Engineer: The surface this nanobody covers on the bacterial addiction module toxin RelE takes in the N-terminal strand, a second strand and nearby helices.

The target sequence is MLTLVEQPAFTKNVLQVFEDDEYRELQTELVANPKVGDVIPHLSGLRKMRWGAKGKGKRGGARIIYLYLPKAGIIYLFYLFTKGDITDLKPEQKKRVAKLVTEIKEVYEK

The starting nanobody is DVQLVESGGGLVQPGGSLRLSCAASGRTISDLIMGWFRQAPGKEREFVVAITGRGITYDAVSLEGRFTISRDNAKNTVYLQINSLRPEDTAVYYCASSLRNVVRPGFRESDFDYWGQGTLVTVSS

A model of the two together, with the target as the first chain:
Amino acid sequence: MLTLVEQPAFTKNVLQVFEDDEYRELQTELVANPKVGDVIPHLSGLRKMRWGAKGKGKRGGARIIYLYLPKAGIIYLFYLFTKGDITDLKPEQKKRVAKLVTEIKEVYEK
Amino acid sequence: DVQLVESGGGLVQPGGSLRLSCAASGRTISDLIMGWFRQAPGKEREFVVAITGRGITYDAVSLEGRFTISRDNAKNTVYLQINSLRPEDTAVYYCASSLRNVVRPGFRESDFDYWGQGTLVTVSS
């Protein structure tokens, strides 16, 4: 069974962007299809997906940045963007993200 | 529907230890996040500790590791071991479960779907 682990930046934004039931639908979809997001180059295997709630039509798209750790059965939820994207981060911020992802992998995917 | 029944509360002396139990029914605890909260008189219910379905534990940093959650999947029961009891640990202790297998920094009361009736722990000098 998959466990979703929110990072602080994701937690801060998720309930400002989605109602709780909309977030529950995202959780269900990710658990059912954890590889749905495209792998982001050079960020140690982070994935990006667009997501929106049923009945809202074609949306501008929240971007969910996450890491799937299949051996651990964990999905790490890093960021949620409604404006901008993870590629807008400064080089030092991207480096910190990549280091954090690597540390997580060493703990959970050894 | 999950039903949770706490037991093991009582009167203890400072420095003592106590183990609380939470028997769950309706769902298998290995499919849930199970947690303990407490509510001291006049205060809001606060997060103590949780365990995921895969056995990873999370505790409130302010409690300095004195609170340990464990489980027995065969009995569908979670436990709270409380060590080095202090008068400020006096509270009603609640077992809770979340149907969403989601972990976040600083678990909140609203993250949990089902609650037991609570068991009173009193620490007196």

How do the two meet?

Analyst: The structures and binding outcomes here are all predictions, with no affinity measurements behind them. Numbering runs sequentially along each chain, not by an antibody scheme.

The binder's CDR3 lies along the target's first strand, with N101 and V103 making backbone hydrogen bonds to the stretch from target L4 to E6. Salt bridges surround that pairing: binder R100 with target D20, binder R104 with target E6, and binder D113 with target R24. R100 also rests against R24, despite their like charges. From CDR2, R54 reaches the backbone of target A72.

Engineer: Call the best design so far the baseline. What does I56K+N101Q do in the first trial?

Analyst: It comes out far ahead in the prediction and becomes the baseline. In CDR2, I56 only grazes target I74 and Y108, whereas the longer lysine hydrogen-bonds to Y108. Q101 gives up the asparagine's hydrogen bonds to target L2 and T3, but still lies against M1 and T3 and pairs with the L4 backbone. Either swap, or both, could supply the gain.

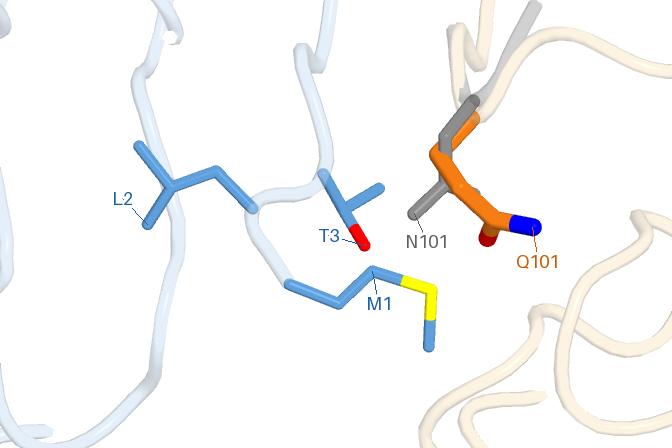
N101Q beside target M1, L2 and T3, with the old side chain gray, the new one orange and target residues blue. Dashes in these pictures mark polar contacts in a single prediction; some don't hold up in repeat predictions, and the text doesn't count them.

Engineer: What about R54N+F112Y?

Analyst: The predicted effect is negative, so the baseline stays. Binder R54 hydrogen-bonds to the backbone of target M1 and A72, while the shorter asparagine bonds to T3 and the backbone of A72 and G73. Neither ring at CDR3 position 112 keeps in touch with the target. Binder D31 and R104 even gain contacts, so the interface offers no clear reason for the loss.

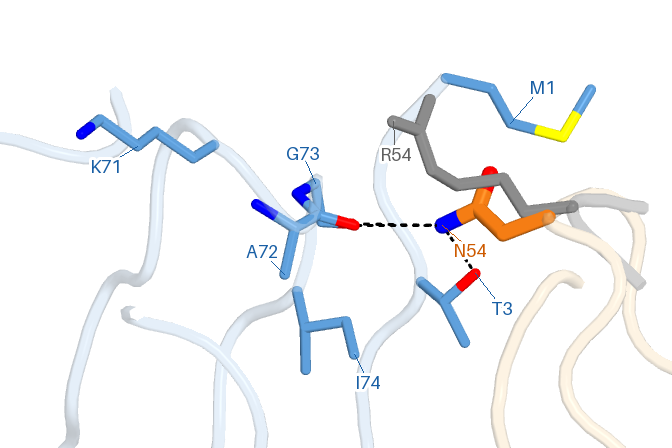
R54N among target M1, T3, A72 and G73.

Engineer: And Y58F, in CDR2?

Analyst: It is predicted to bind far more weakly and is dropped. The tyrosine brushes target V5, and without its hydroxyl the ring has no lasting contact. Losing so faint a touch hardly explains so large a fall.

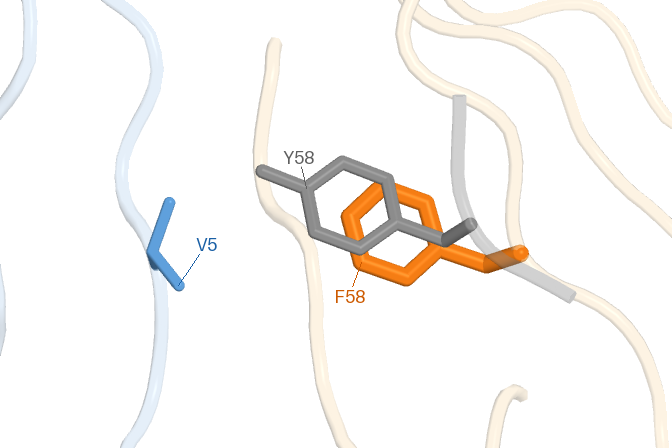
Y58F beside target V5.

Engineer: How does R100F+D113Y fare?

Analyst: It falls far behind in the prediction. Both CDR3 swaps replace a charge with an aromatic ring, removing the salt bridges to target D20 and R24. That plausibly matters on a charged helix, but the complex is too uncertain for new contacts to be described.

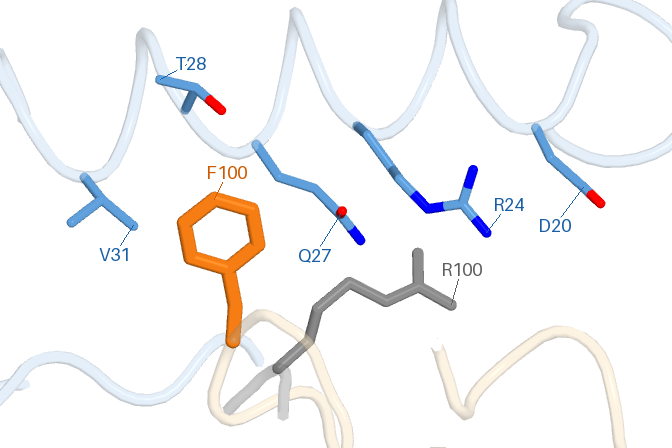
R100F with target D20, R24, Q27, T28 and V31.

Engineer: What does R54N do alone?

Analyst: Predicted binding is about unchanged, and the baseline keeps its arginine. The hydrogen bonds to target M1 and A72 give way to light touches on T3, A72, G73 and I74, while binder K56 settles against target Y108. The arginine seems replaceable, which suggests the earlier loss involves F112Y or the combination.

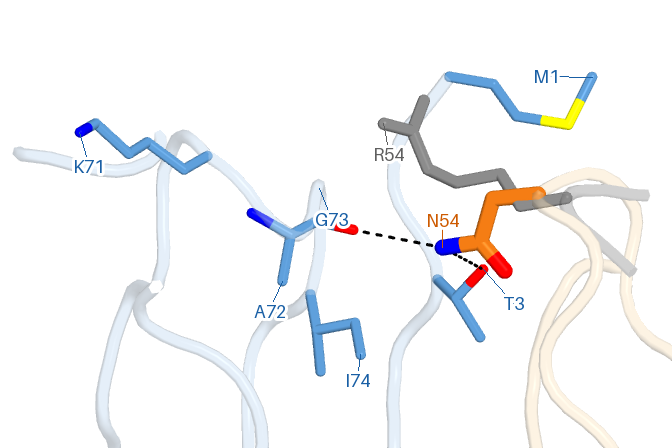
R54N near target M1, T3, A72, G73 and I74.

Engineer: The next trial is K56Y.

Analyst: That design is predicted to bind more tightly and becomes the baseline. The lysine offers a hydrogen bond to target Y108. The tyrosine lays its ring against target I74 and Y108 and hydrogen-bonds to the A72 backbone, while binder R54 also closes in on A72. A ring with a polar tip appears to suit this hydrophobic patch bordered by accessible backbone.

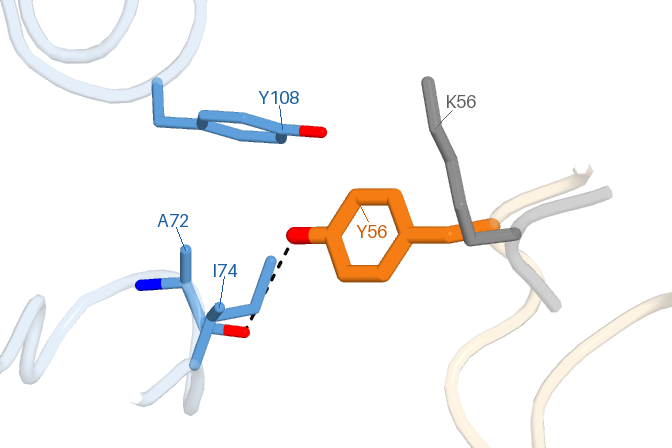
K56Y with target A72, I74 and Y108.

Engineer: What happens with Y56S+R100F+Q101F?

Analyst: The predicted effect is strongly negative, and the binder shifts position. The small serine loses the tyrosine's contacts. F100 trades the salt bridge to target D20 for contact with L4, R24, Q27, T28 and V31, and F101 pairs with the target backbone at L2 and L4. Binder R54 lets go of target M1 and A72. The new contacts apparently cannot make up for the salt bridge and the CDR2 grip.

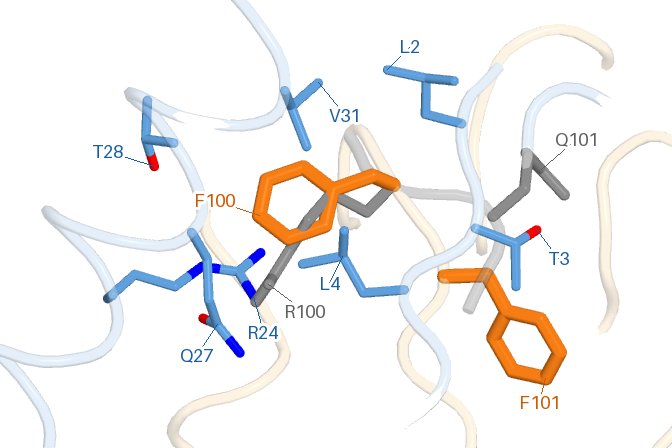
R100F+Q101F near target L2, T3, L4, R24 and Q27, with the old binder laid onto the new pose.

Engineer: And G53K?

Analyst: It comes out far behind in the prediction. This CDR2 glycine just skims target M1, and with lysine the binder has no reliable placement. The loop may lack room for a side chain, or may need a backbone shape that glycine adopts easily.

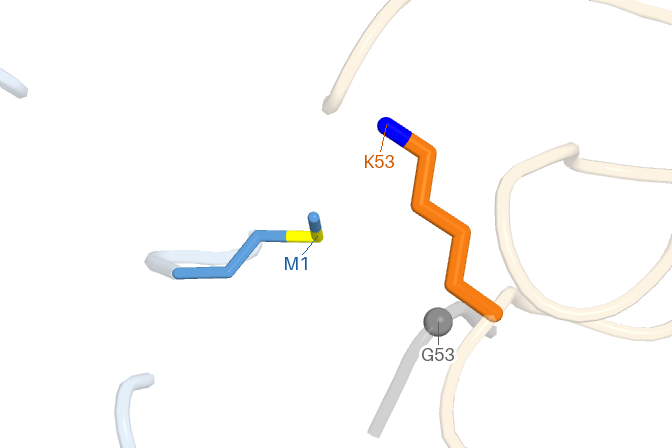
G53K beside target M1.

Engineer: What does Y58F do now that the binder carries Y56?

Analyst: It draws level in the prediction and is not kept. The tyrosine lightly touches target V5 and Y108, while the phenylalanine sits against V5. The same swap is very costly alongside K56, so its effect seems to depend on its neighbor.

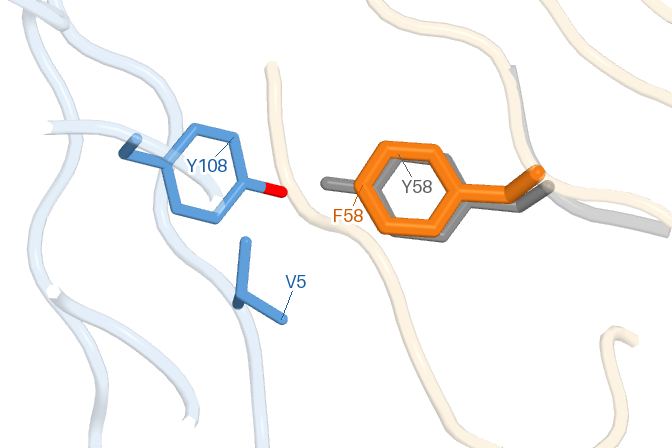
Y58F with target V5 and Y108.

Engineer: How about Y58W+R100K+R104H?

Analyst: Much weaker binding is predicted. W58 gains contact with target V5, I74 and Y108, including a hydrogen bond to Y108. However, K100 loses hold of target D20 and R24, H104 has a hydrogen bond to target E6 in place of a salt bridge, and binder R54 loses its bonds to the target backbone. The blame cannot be divided, though a positive charge at 100 does not by itself preserve the arginine's contacts here.

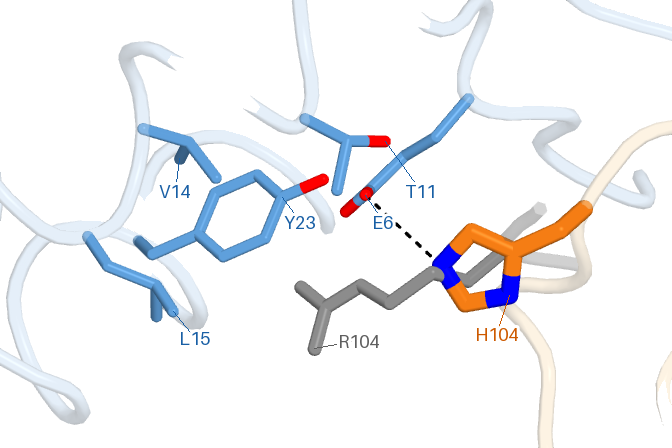
R104H among target E6, T11, V14, L15 and Y23.

Engineer: And Y56I+R100E+Q101M?

Analyst: The prediction puts it far behind, with no trustworthy arrangement of the complex. The swaps remove the ring lying on target I74 and Y108, reverse the charge facing target D20, and take away the amide beside target M1. Any of these could contribute.

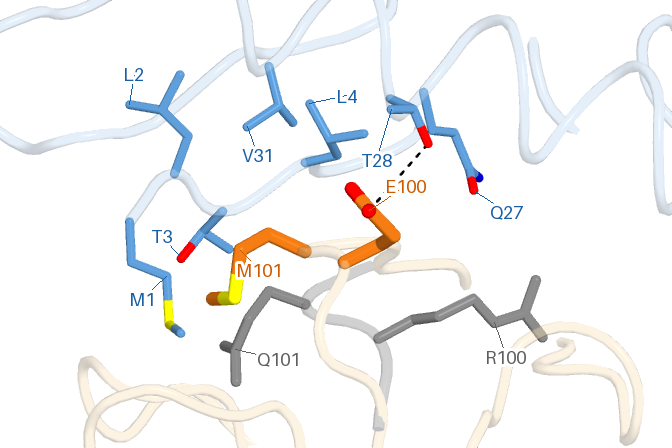
R100E+Q101M with target M1, T3, L4, Q27 and T28.

Engineer: What comes of S30F+G53L+R100L?

Analyst: The predicted effect is large and negative, and where the binder sits is uncertain. S30 in CDR1 and G53 both skim target M1, so bulky replacements may crowd that end of the strand. Leucine at 100 also cannot form the salt bridge to target D20.

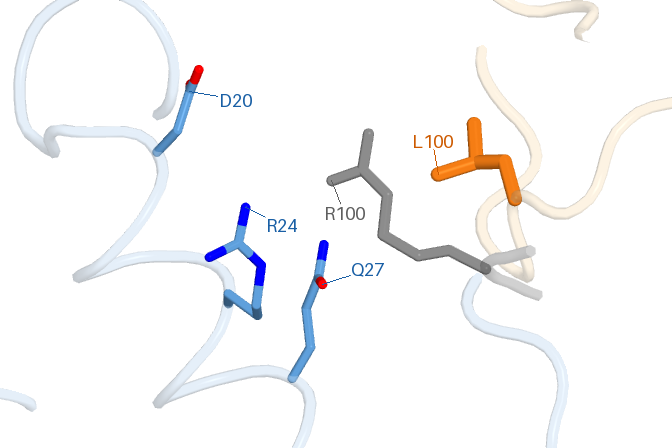
R100L near target D20, R24 and Q27.

Engineer: Next is R54H+Y56W+V103I.

Analyst: It is predicted to bind much more weakly. I103 keeps the valine's backbone bonds to target L4 and E6 and its contact with V5. H54 holds target M1 but loses A72 and G73, and W56 covers target I74 and Y108 without the tyrosine's hydrogen bond to A72. That points toward CDR2, although no swap is isolated.

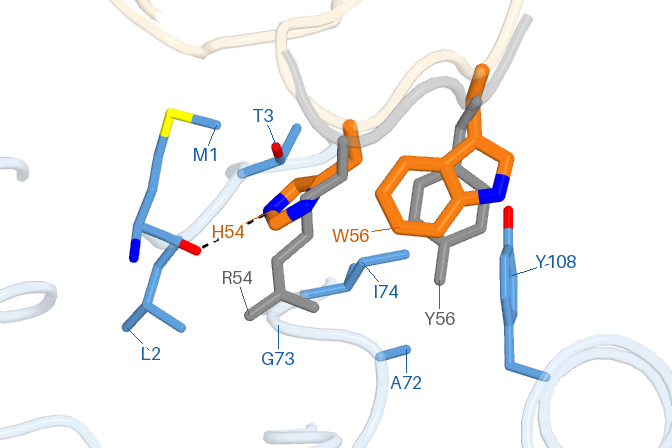
R54H+Y56W with target M1, A72, G73, I74 and Y108.

Engineer: What about Q101M by itself?

Analyst: It lands far behind in the prediction. Like glutamine, methionine lies against target M1 and pairs with the L4 backbone. The differences appear in CDR2, where R54 leaves target G73 and Y56 loses its hydrogen bond to target A72. A polar amide at 101 may help seat the neighboring loop, but the local contacts do not explain the fall.

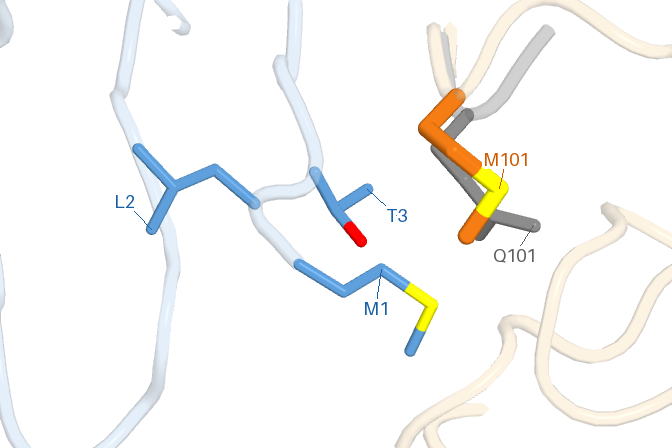
Q101M beside target M1, L2 and T3.

Engineer: And R100E+F107Y?

Analyst: This has a strongly negative predicted effect. E100 forms a salt bridge with target R24 in place of the arginine's bridge to D20, and CDR3 position 107 has no stable contact either way. Relieving the like-charge pairing looks attractive, yet binder R54 again loses target G73, and Y56 its bond to target A72.

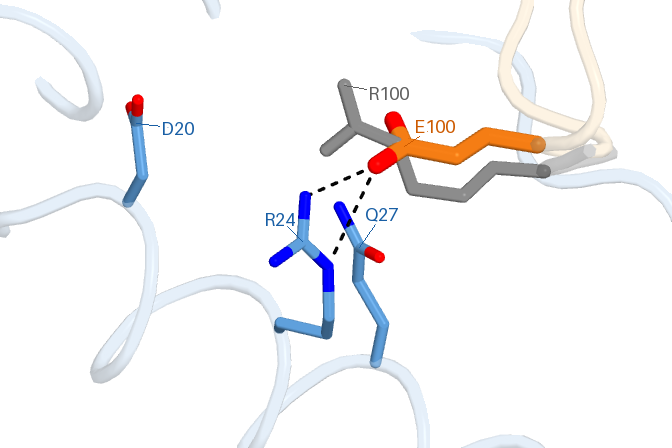
R100E with target D20, R24 and Q27.

Engineer: How does R54N+R100E compare?

Analyst: It comes out behind the baseline in the prediction, though less severely. E100 only brushes target R24. N54 exchanges the bond to target M1 for bonds to T3 and the G73 backbone, keeping one to A72. Binder T52 also bonds to target T3, while Y56 gains target V5 and loses its A72 bond. The new CDR2 contacts may partly offset the lost salt bridge.

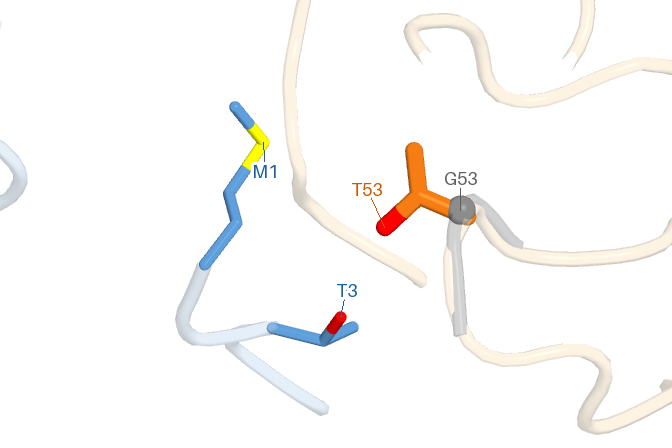
G53T beside target M1 and T3.

Engineer: And the trial with G53T alone?

Analyst: Far weaker binding is predicted. Threonine adds only a faint touch on target T3 to the glycine's on M1, and binder Y56 loses its bond to target A72. As with lysine, a side chain here seems to disturb CDR2.

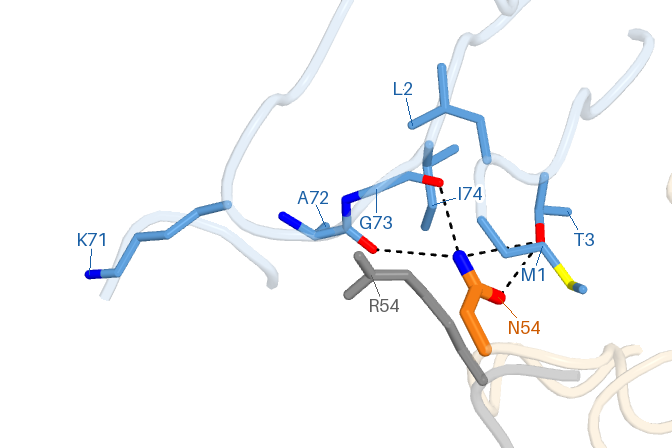
R54N among target M1, T3, A72 and G73.

Engineer: What does I33L+R54N+Y58F give?

Analyst: It comes out ahead in the prediction and becomes the baseline. N54 hydrogen-bonds to target T3 and the G73 backbone, replacing the arginine's bonds to M1 and A72. F58 rests on target V5, which the tyrosine only grazes. CDR1 position 33 has no lasting contact before or after, and binder V102 loses touch with target L4. R54N and Y58F bring no gain in their separate trials, so the benefit may come from the combination or indirectly from I33L.

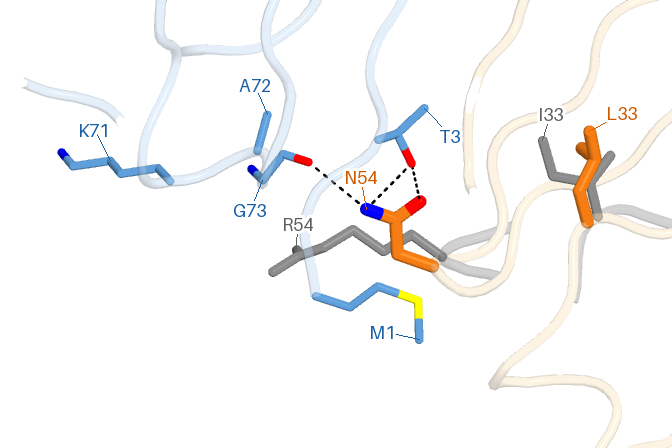
I33L+R54N with target M1, T3, K71, A72 and G73.

Engineer: Which design is best overall?

Analyst: This last one, which is predicted to bind far more tightly than the start. It carries I33L+R54N+I56Y+Y58F+N101Q, and its modelled interface is confident.

Its sequence is DVQLVESGGGLVQPGGSLRLSCAASGRTISDLLMGWFRQAPGKEREFVVAITGNGYTFDAVSLEGRFTISRDNAKNTVYLQINSLRPEDTAVYYCASSLRQVVRPGFRESDFDYWGQGTLVTVSS

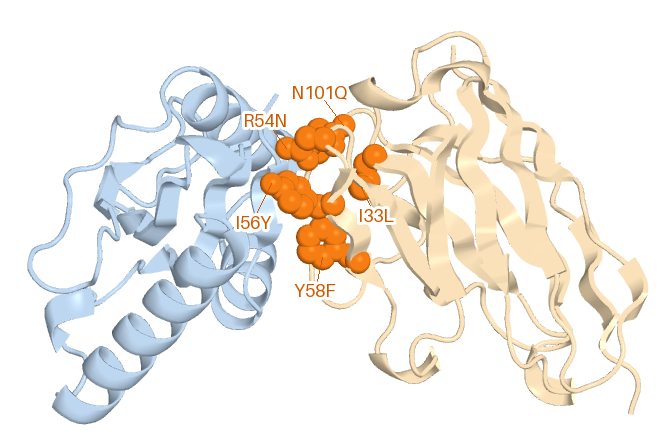
The whole final complex, with the target pale blue, the binder pale orange and side chains that differ from the start as orange spheres.

Engineer: So what does this target want from a binder?

Analyst: The predictions favor a CDR3 that pairs with the target backbone at L4 and E6 through Q101 and V103, flanked by arginines at 100 and 104 that reach target D20 and E6. In CDR2 they favor glycine at 53 and tyrosine at 56, which covers target I74 and Y108 while bonding to A72. Position 54 suits a hydrogen-bonding arginine or asparagine, and the best design combines the asparagine with L33 and with F58 against target V5.

They argue against a side chain at binder position 53 and methionine at 101. Every design replacing R100 also falls behind, though always with other swaps present. Added bulk or a new salt bridge is no assurance of a predicted gain, especially when CDR2 loses its hold around target A72.